# Editing a nanobody against a bacterial pyrophosphatase

The target is a pyrophosphatase from Pseudomonadota.

Target sequence: MTLDEAADHCEQAWSSYAKRHGIRRDFNAFYLLKMQEELGELTRRYLEMTGGEYATKDGDALRKKFEGDCASVIGNALILARHFGVDITSKILEKFPAE

Starting nanobody, numbered sequentially along the chain: EVQLQESGGGLVQAGGSLRLSCAASGRTSDIRDMGWFRQAPGKEREFVAEIYLRIGVIYYADSVKGRFTISRDNAKNTVYLQMNSLKPEDTAVYYCAAVEESFADFDYWGQGTQVTVSS

The two are predicted to dock like this:
């Protein structure tokens, strides 16, 4: 799966929900706010998984949720880029040159 | 698990108001979004309103925008639907819904509460 194919999948999942329920998503700042929420959730999950007083007996379940939160952060970033018309593949190559 | 319980439904005359409540219980810490849906007899269930709990973003169906208000009580795991200027076409069973994943359909549903608007 290429990065563009992953972005297509995430965008389709996101748009399908709104289409099925007739939701107009006309608040552009939503995508930035949602990105902040997803990052906060990933952070919270990490602390639950590794923090002393936050640690629980459900380590496998927390690990699965942590992995899902990683996917949510990446998926939201791809959706945000598509919403604002950013060619994310080109920008990644530009920001993280091999040399 | 998460359990959702609606209340506040009833019979009201056109032009009147009702306030629905949805109380969430169980493992509520993972709930990201909550919303209201409705279903009239012989019709598909339709979206009414949703709130993204952690960021406060709210969306409404066009048919209720300006008349209905979704809100939450931060001290309780409760979401409200204030319904003003009610019309006979608002008659339906109203369902509360909740989801843990923002990209998925709602996972948890209440039993529903009947709202009947007489003309």
């Amino acid at each position: 799966m290429t990065l563009d194919e992953a972005a297509d999948h995430c965008e389709q999942a996101w748009s399908s929900y709104a289409k099925r329920h007739g939701i107009r998503r006309d608040f552009n700042a939503f995508y930035l706010l949602k990105m902040q929420e997803e990052l906060g959730e990933l952070t919270r999950r990490y602390l639950e998984m590794t923090g002393g007083e936050y640690a629980t007996k459900d380590g496998d379940a927390l690990r699965k949720k942590f992995e899902g939160d990683c996917a949510s952060v990446i998926g939201n970033a791809l959706i945000l880029a598509r919403h604002f018309g950013v060619d994310i593949t080109s920008k990644i190559l530009e920001k993280f040159p091999a040399e | 698990e998460v359990q959702l319980q609606e209340s506040g439904g009833g019979l009201v005359q056109a032009g009147g108001s009702l306030r629905l409540s949805c109380a969430a219980s169980g493992r509520t810490s993972d709930i990201r979004d909550m919303g209201w849906f409705r279903q009239a007899p012989g019709k598909e269930r339709e979206f009414v309103a949703e709130i993204y709990l952690r960021i406060g973003v709210i969306y409404y169906a066009d048919s209720v925008k300006g008349r209905f208000t979704i809100s939450r009580d931060n001290a309780k795991n409760t979401v409200y639907l204030q319904m003003n200027s009610l019309k006979p076409e608002d008659t339906a069973v109203y369902y509360c819904a909740a989801v843990e994943e923002s990209f998925a359909d709602f996972d948890y549903w209440g039993q529903g509460t009947q709202v009947t608007v007489s003309s």

Every structure and every effect on binding described here is a computational prediction, not a measurement.

## CDR2 and CDR1 around target F30 and Y17

The first design changes the binder's I to V at position 55 and D to T at position 105. I55, in CDR2, rests against target F30, L33, K34 and E37, while D105, in CDR3, forms a salt bridge with target R20. The pair is predicted to weaken binding greatly, so the starting sequence stays. No reliable pose emerges, leaving the cost of a shorter hydrophobic side chain or a missing charge a matter of conjecture.

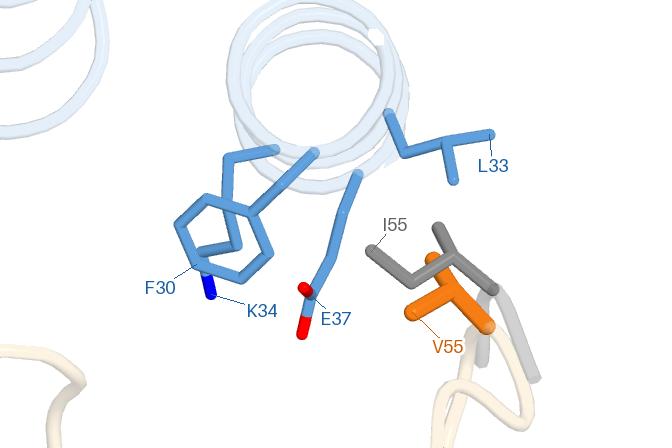
I to V at position 55, with the old side chain gray, the new one orange, and target F30, L33, K34 and E37 blue. These views use one predicted model apiece and draw its polar contacts as dashes; the description keeps to bonds found in a majority of the models.

Next come S to Q at position 29 and Y to S at position 52. S29, in CDR1, only grazes target R44, whereas the CDR2 ring of Y52 lies against target F30 and K34. Binding is predicted to weaken, and both edits are dropped. Losing the ring is a plausible cause, but the complex is too uncertain to show new contacts.

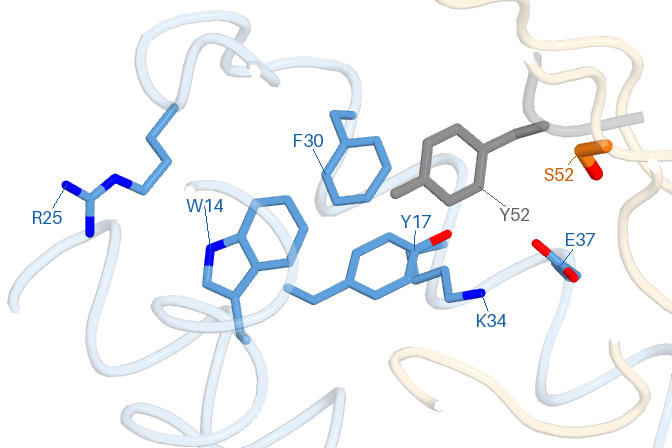
Y to S at position 52, near target Y17, F30 and K34.

A single edit, D to N at position 33, alters a CDR1 residue with no consistent target contact. It is predicted to strengthen binding, making this the best design so far. N33 just brushes target Y17. Elsewhere, the backbone of binder S29 gains a hydrogen bond to target R44, and binder I55 loses contact with target K34. Asparagine is about the same size as aspartate but neutral, so the benefit may come from not burying an unpaired charge.

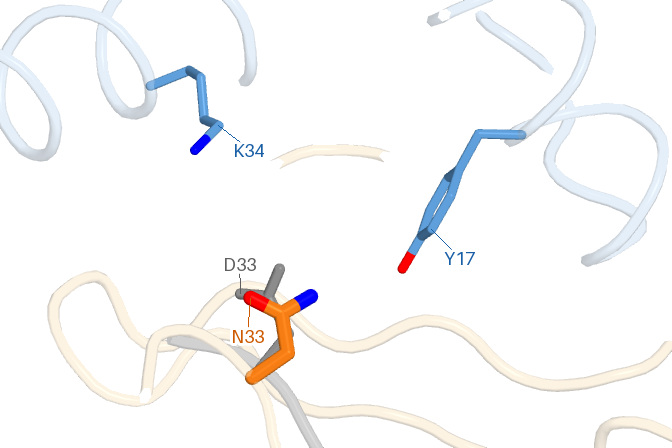
D to N at position 33, beside target Y17 and K34.

## CDR3 and CDR2 along the target's helices

With N33 in place, a design makes R to H at position 54 and S to D at position 102. R54, in CDR2, touches target E37 and pairs with E41; S102, in CDR3, hydrogen-bonds to target K34 and E38. These edits are predicted to weaken binding and are set aside. H54 trades the salt bridge for a hydrogen bond. D102 gains a salt bridge to target K34 and a hydrogen bond to N76, but sits near target E37 and E38, whose repulsion may outweigh those gains.

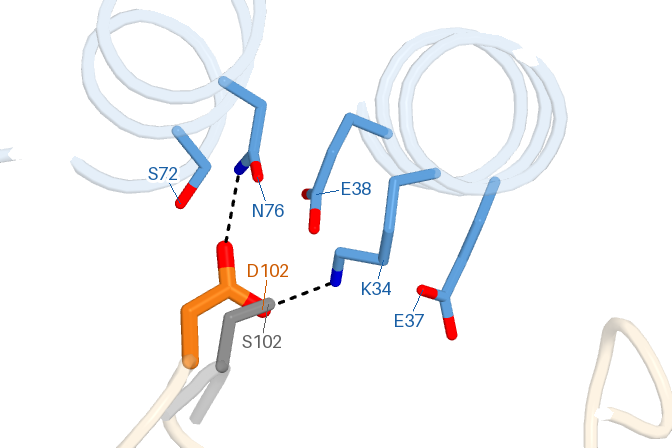
S to D at position 102, among target K34, E37, E38 and N76.

Another design combines R to K at position 54 with F to Y at position 103. R54 again starts against target E37 and E41, and F103, in CDR3, nestles among target W14, Y17, F30, K34 and I79. The combination is predicted to strengthen binding, and both edits carry forward. K54 preserves the bridge to target E41. Y103 keeps most of the ring's contacts and adds hydrogen bonds to target N76 and, through backbone, R20. A hydroxyl finding a polar partner could explain the gain, though neither edit is tested alone.

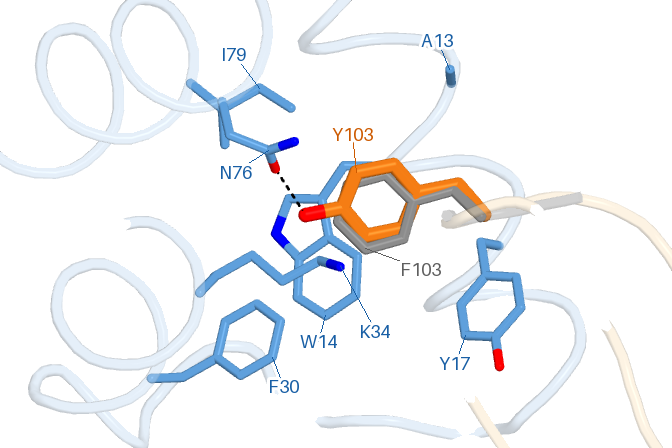
F to Y at position 103, surrounded by target W14, Y17, K34, N76 and I79.

The next edits are Y to L at position 59 and D to N at position 105. Y59, in CDR2, leans on target I23 and F30, and D105 pairs with target R20. Against the best design so far, this is predicted to weaken binding sharply, so neither is kept. L59 reaches only I23, and N105 meets R20 with a hydrogen bond in place of the salt bridge. Binder E50 also loses target Y17, and binder F47 loses target H21, suggesting a disturbance that spreads beyond the edited sites.

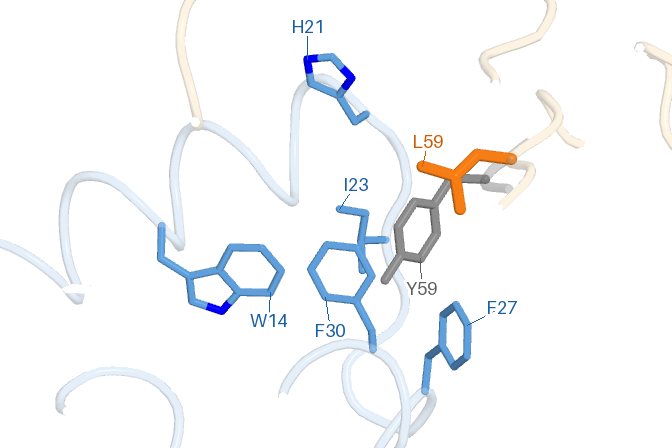
Y to L at position 59, near target H21, I23 and F30.

## The charged contacts and the aromatic patch

One design pairs D to Q at position 30 with I to V at position 55. D30, in CDR1, forms salt bridges with target R44, R45 and K65, despite lying near target E41. I55 now touches target L33 and E37. Predicted binding weakens, and the design is discarded. V55 keeps both neighbors, while Q30 manages only a hydrogen bond to R45, which points to the lost charge as the likelier cause.

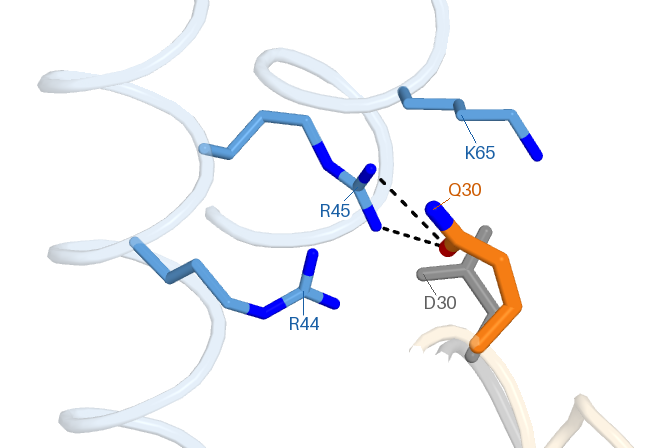
D to Q at position 30, facing target R44, R45 and K65.

On its own, Y to G at position 52 removes the side chain lying against target F30 and K34. This is predicted to weaken binding greatly, so tyrosine stays. Glycine makes no lasting contact, and a hydrogen bond that binder N33 makes to target Y17 in the best design so far disappears too. The ring probably both fills space and supports its neighbors, and glycine may also loosen the loop.

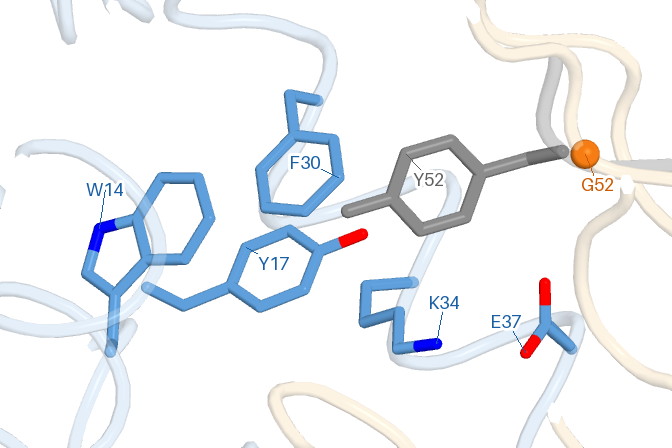
Y to G at position 52, with target Y17, F30 and K34.

Then comes N to F at position 33, replacing the amide that hydrogen-bonds to target Y17. A large weakening of binding is predicted, and N33 is retained. The binder cannot be placed with confidence, so contacts offer no explanation. Since asparagine also outperforms aspartate here, a reasonable inference is that the site suits something small, polar and uncharged.

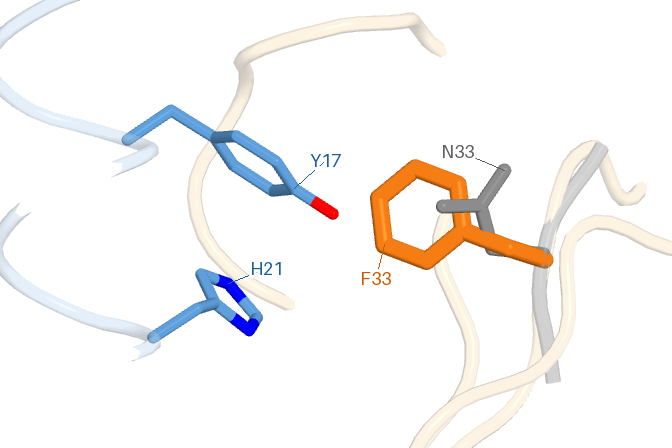
N to F at position 33, near target Y17 and H21.

Two acidic residues change together with D to T at position 30 and D to A at position 105. D30 pairs with target R44, R45 and K65, and D105 with target R20. The design is predicted to weaken binding and goes no further. T30 has no stable partner, and A105 hardly reaches R20. The missing salt bridges probably account for the loss, although their shares cannot be separated.

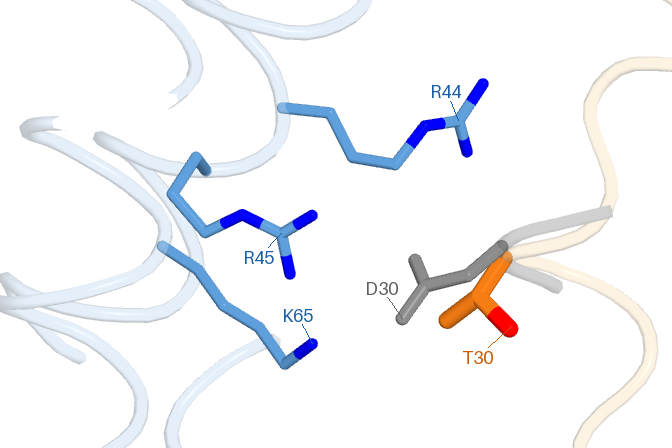
D to T at position 30, opposite target R44, R45 and K65.

The following design has R to H at position 32 and D to E at position 105. R32, in CDR1, bridges to target E37, E38 and D69 and lies along E41; D105 holds target R20. Together the edits are predicted to weaken binding, and neither survives. E105 keeps its salt bridge, but H32 merely rests on E37. Histidine is shorter than arginine and mostly neutral, so it is probably a poor match for this acidic cluster.

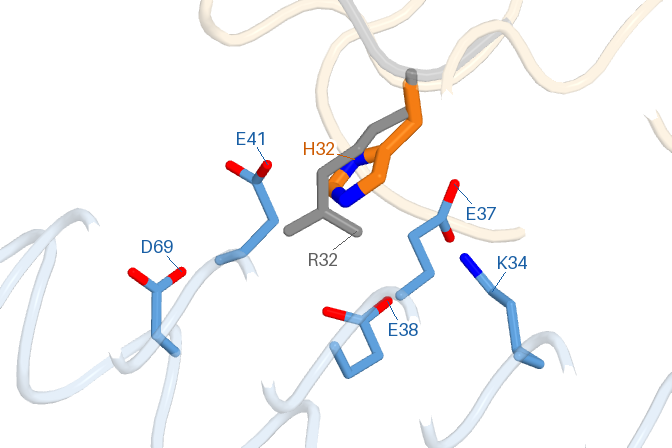
R to H at position 32, among target E37, E38, E41 and D69.

## CDR2 and its neighbors

Now Y to F at position 52 joins A to H at position 104. Y52 sits against target F30 and K34, while A104, in CDR3, skims target Y17 and R20. This pairing is predicted to strengthen binding and becomes the best design so far. F52 keeps the ring's contacts, and H104 remains peripheral. Binder I55 regains target K34, while binder S102 loses its hydrogen bond to target E38. The tyrosine hydroxyl appears dispensable, but the contacts do not clearly explain the gain or assign it to either edit.

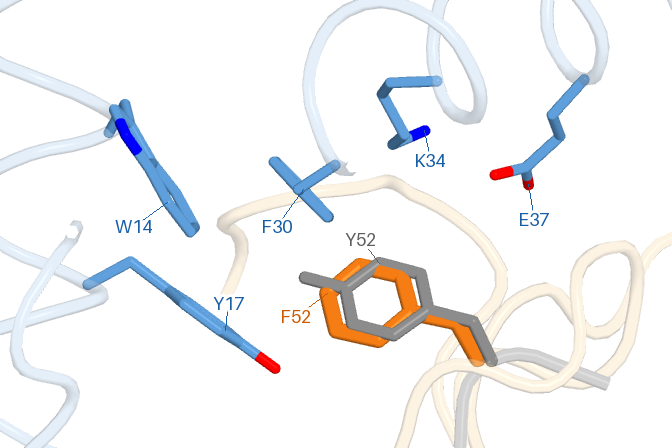
Y to F at position 52, beside target Y17, F30 and K34.

Building on that, a design makes S to F at position 29 and K to R at position 54. S29 has a backbone hydrogen bond to target R44. K54 lies against target E37 and E41, forming a salt bridge with the latter. Binding is predicted to weaken substantially, so both edits are rejected. F29 touches R44 without the hydrogen bond, and R54 keeps the salt bridge but fits less closely against E41. Either could matter, though these modest shifts hardly explain so large a loss.

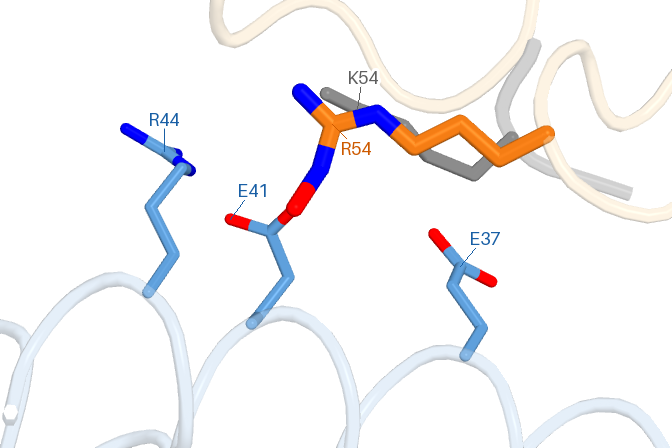
K to R at position 54, near target E37, E41 and R44.

Within CDR2, F to W at position 52 accompanies I to L at position 55. Both original residues touch target F30 and K34, and I55 also reaches target L33 and E37. The result is predicted to weaken binding markedly and is not kept. W52 adds L33, but L55 loses F30 and K34. Binder V57 also leaves target F27 and F30, and binder S29 loses its bond to target R44. A larger ring beside a differently branched chain may disrupt a close fit.

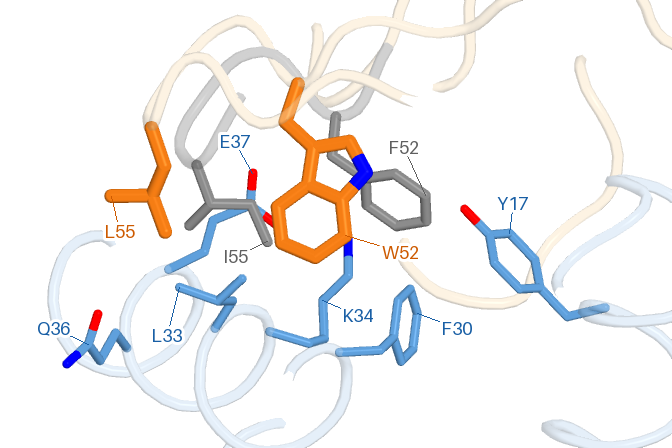
F to W at position 52 and I to L at position 55, with target F30, L33, K34 and E37.

A lone edit, E to I at position 50, replaces a CDR2 glutamate that lies against target Y17 and hydrogen-bonds to both it and target H21. It is predicted to weaken binding greatly, so E50 stays. Isoleucine still touches Y17 but cannot supply those bonds, and binder F52 and Y103 both lose target K34. A salt bridge gained between framework D62 and target R24 apparently cannot make up for this.

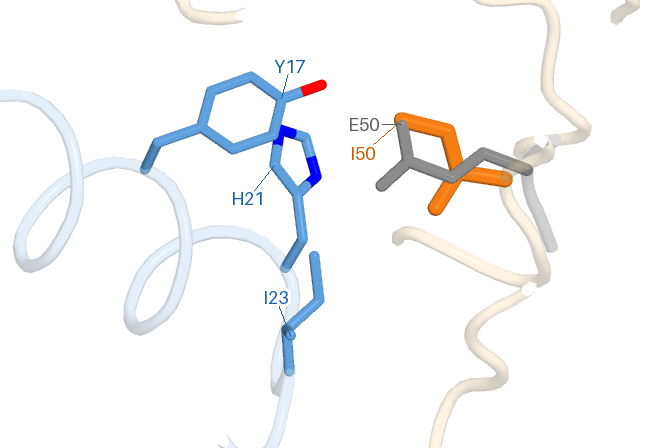
E to I at position 50, near target Y17, H21 and I23.

Another CDR2 design uses I to Q at position 55 and Y to F at position 59. I55 spans target F30, L33, K34 and E37, while Y59 now touches only target I23. These edits are predicted to weaken binding severely and are dropped. F59 spreads over target G22, I23, R24, F27 and F30, yet Q55 loses F30 and K34. Binder E50 also loses target Y17, and binder F52 loses target K34. The broader contact seems to come at the expense of more useful interactions.

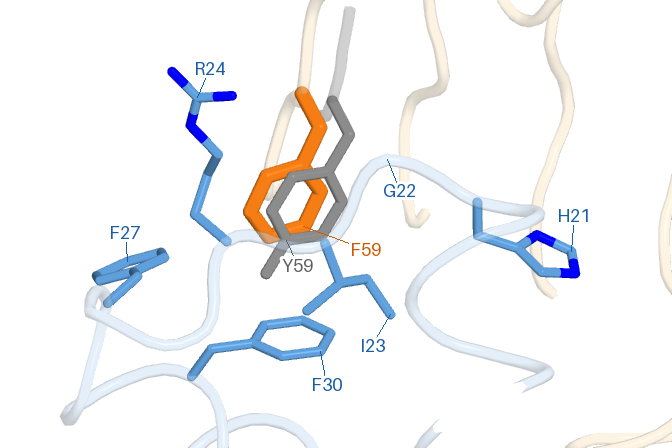
Y to F at position 59, with target G22, I23, R24, F27 and F30.

## The whole interface

The best design overall carries D to N at position 33, Y to F at position 52, R to K at position 54, F to Y at position 103 and A to H at position 104. It is predicted to bind far more strongly than the starting nanobody, and its interface is modelled with confidence.

Final sequence: EVQLQESGGGLVQAGGSLRLSCAASGRTSDIRNMGWFRQAPGKEREFVAEIFLKIGVIYYADSVKGRFTISRDNAKNTVYLQMNSLKPEDTAVYYCAAVEESYHDFDYWGQGTQVTVSS

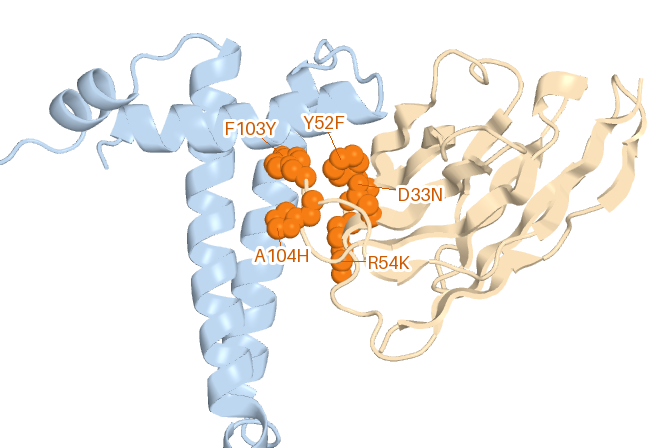
The final complex, with the target pale blue, the binder pale orange and the side chains that differ from the start as orange spheres.

The predictions favor a binder that matches the target's charges locally: D30 facing target R44, R45 and K65; R32 facing target E37, E38 and D69; K54 facing target E41; and D105 facing target R20. Around target F30 and K34, they favor a phenyl ring at position 52 and isoleucine at 55, with binder V57 and Y59 covering the adjacent hydrophobic surface. The preferred polar contacts are E50 and a neutral N33 at target Y17, S102 at target K34, and Y103, whose ring meets target W14 and I79 while it hydrogen-bonds to N76.

Single edits argue most directly against removing the ring at position 52, putting a bulky ring or an acid at 33, or making 50 hydrophobic. Paired edits suggest, less firmly, avoiding neutral replacements for the salt bridges, an acid at 102, and reshaping of the side chains at 52 and 55 together. Extra contacts tend not to help predicted binding when they displace these interactions.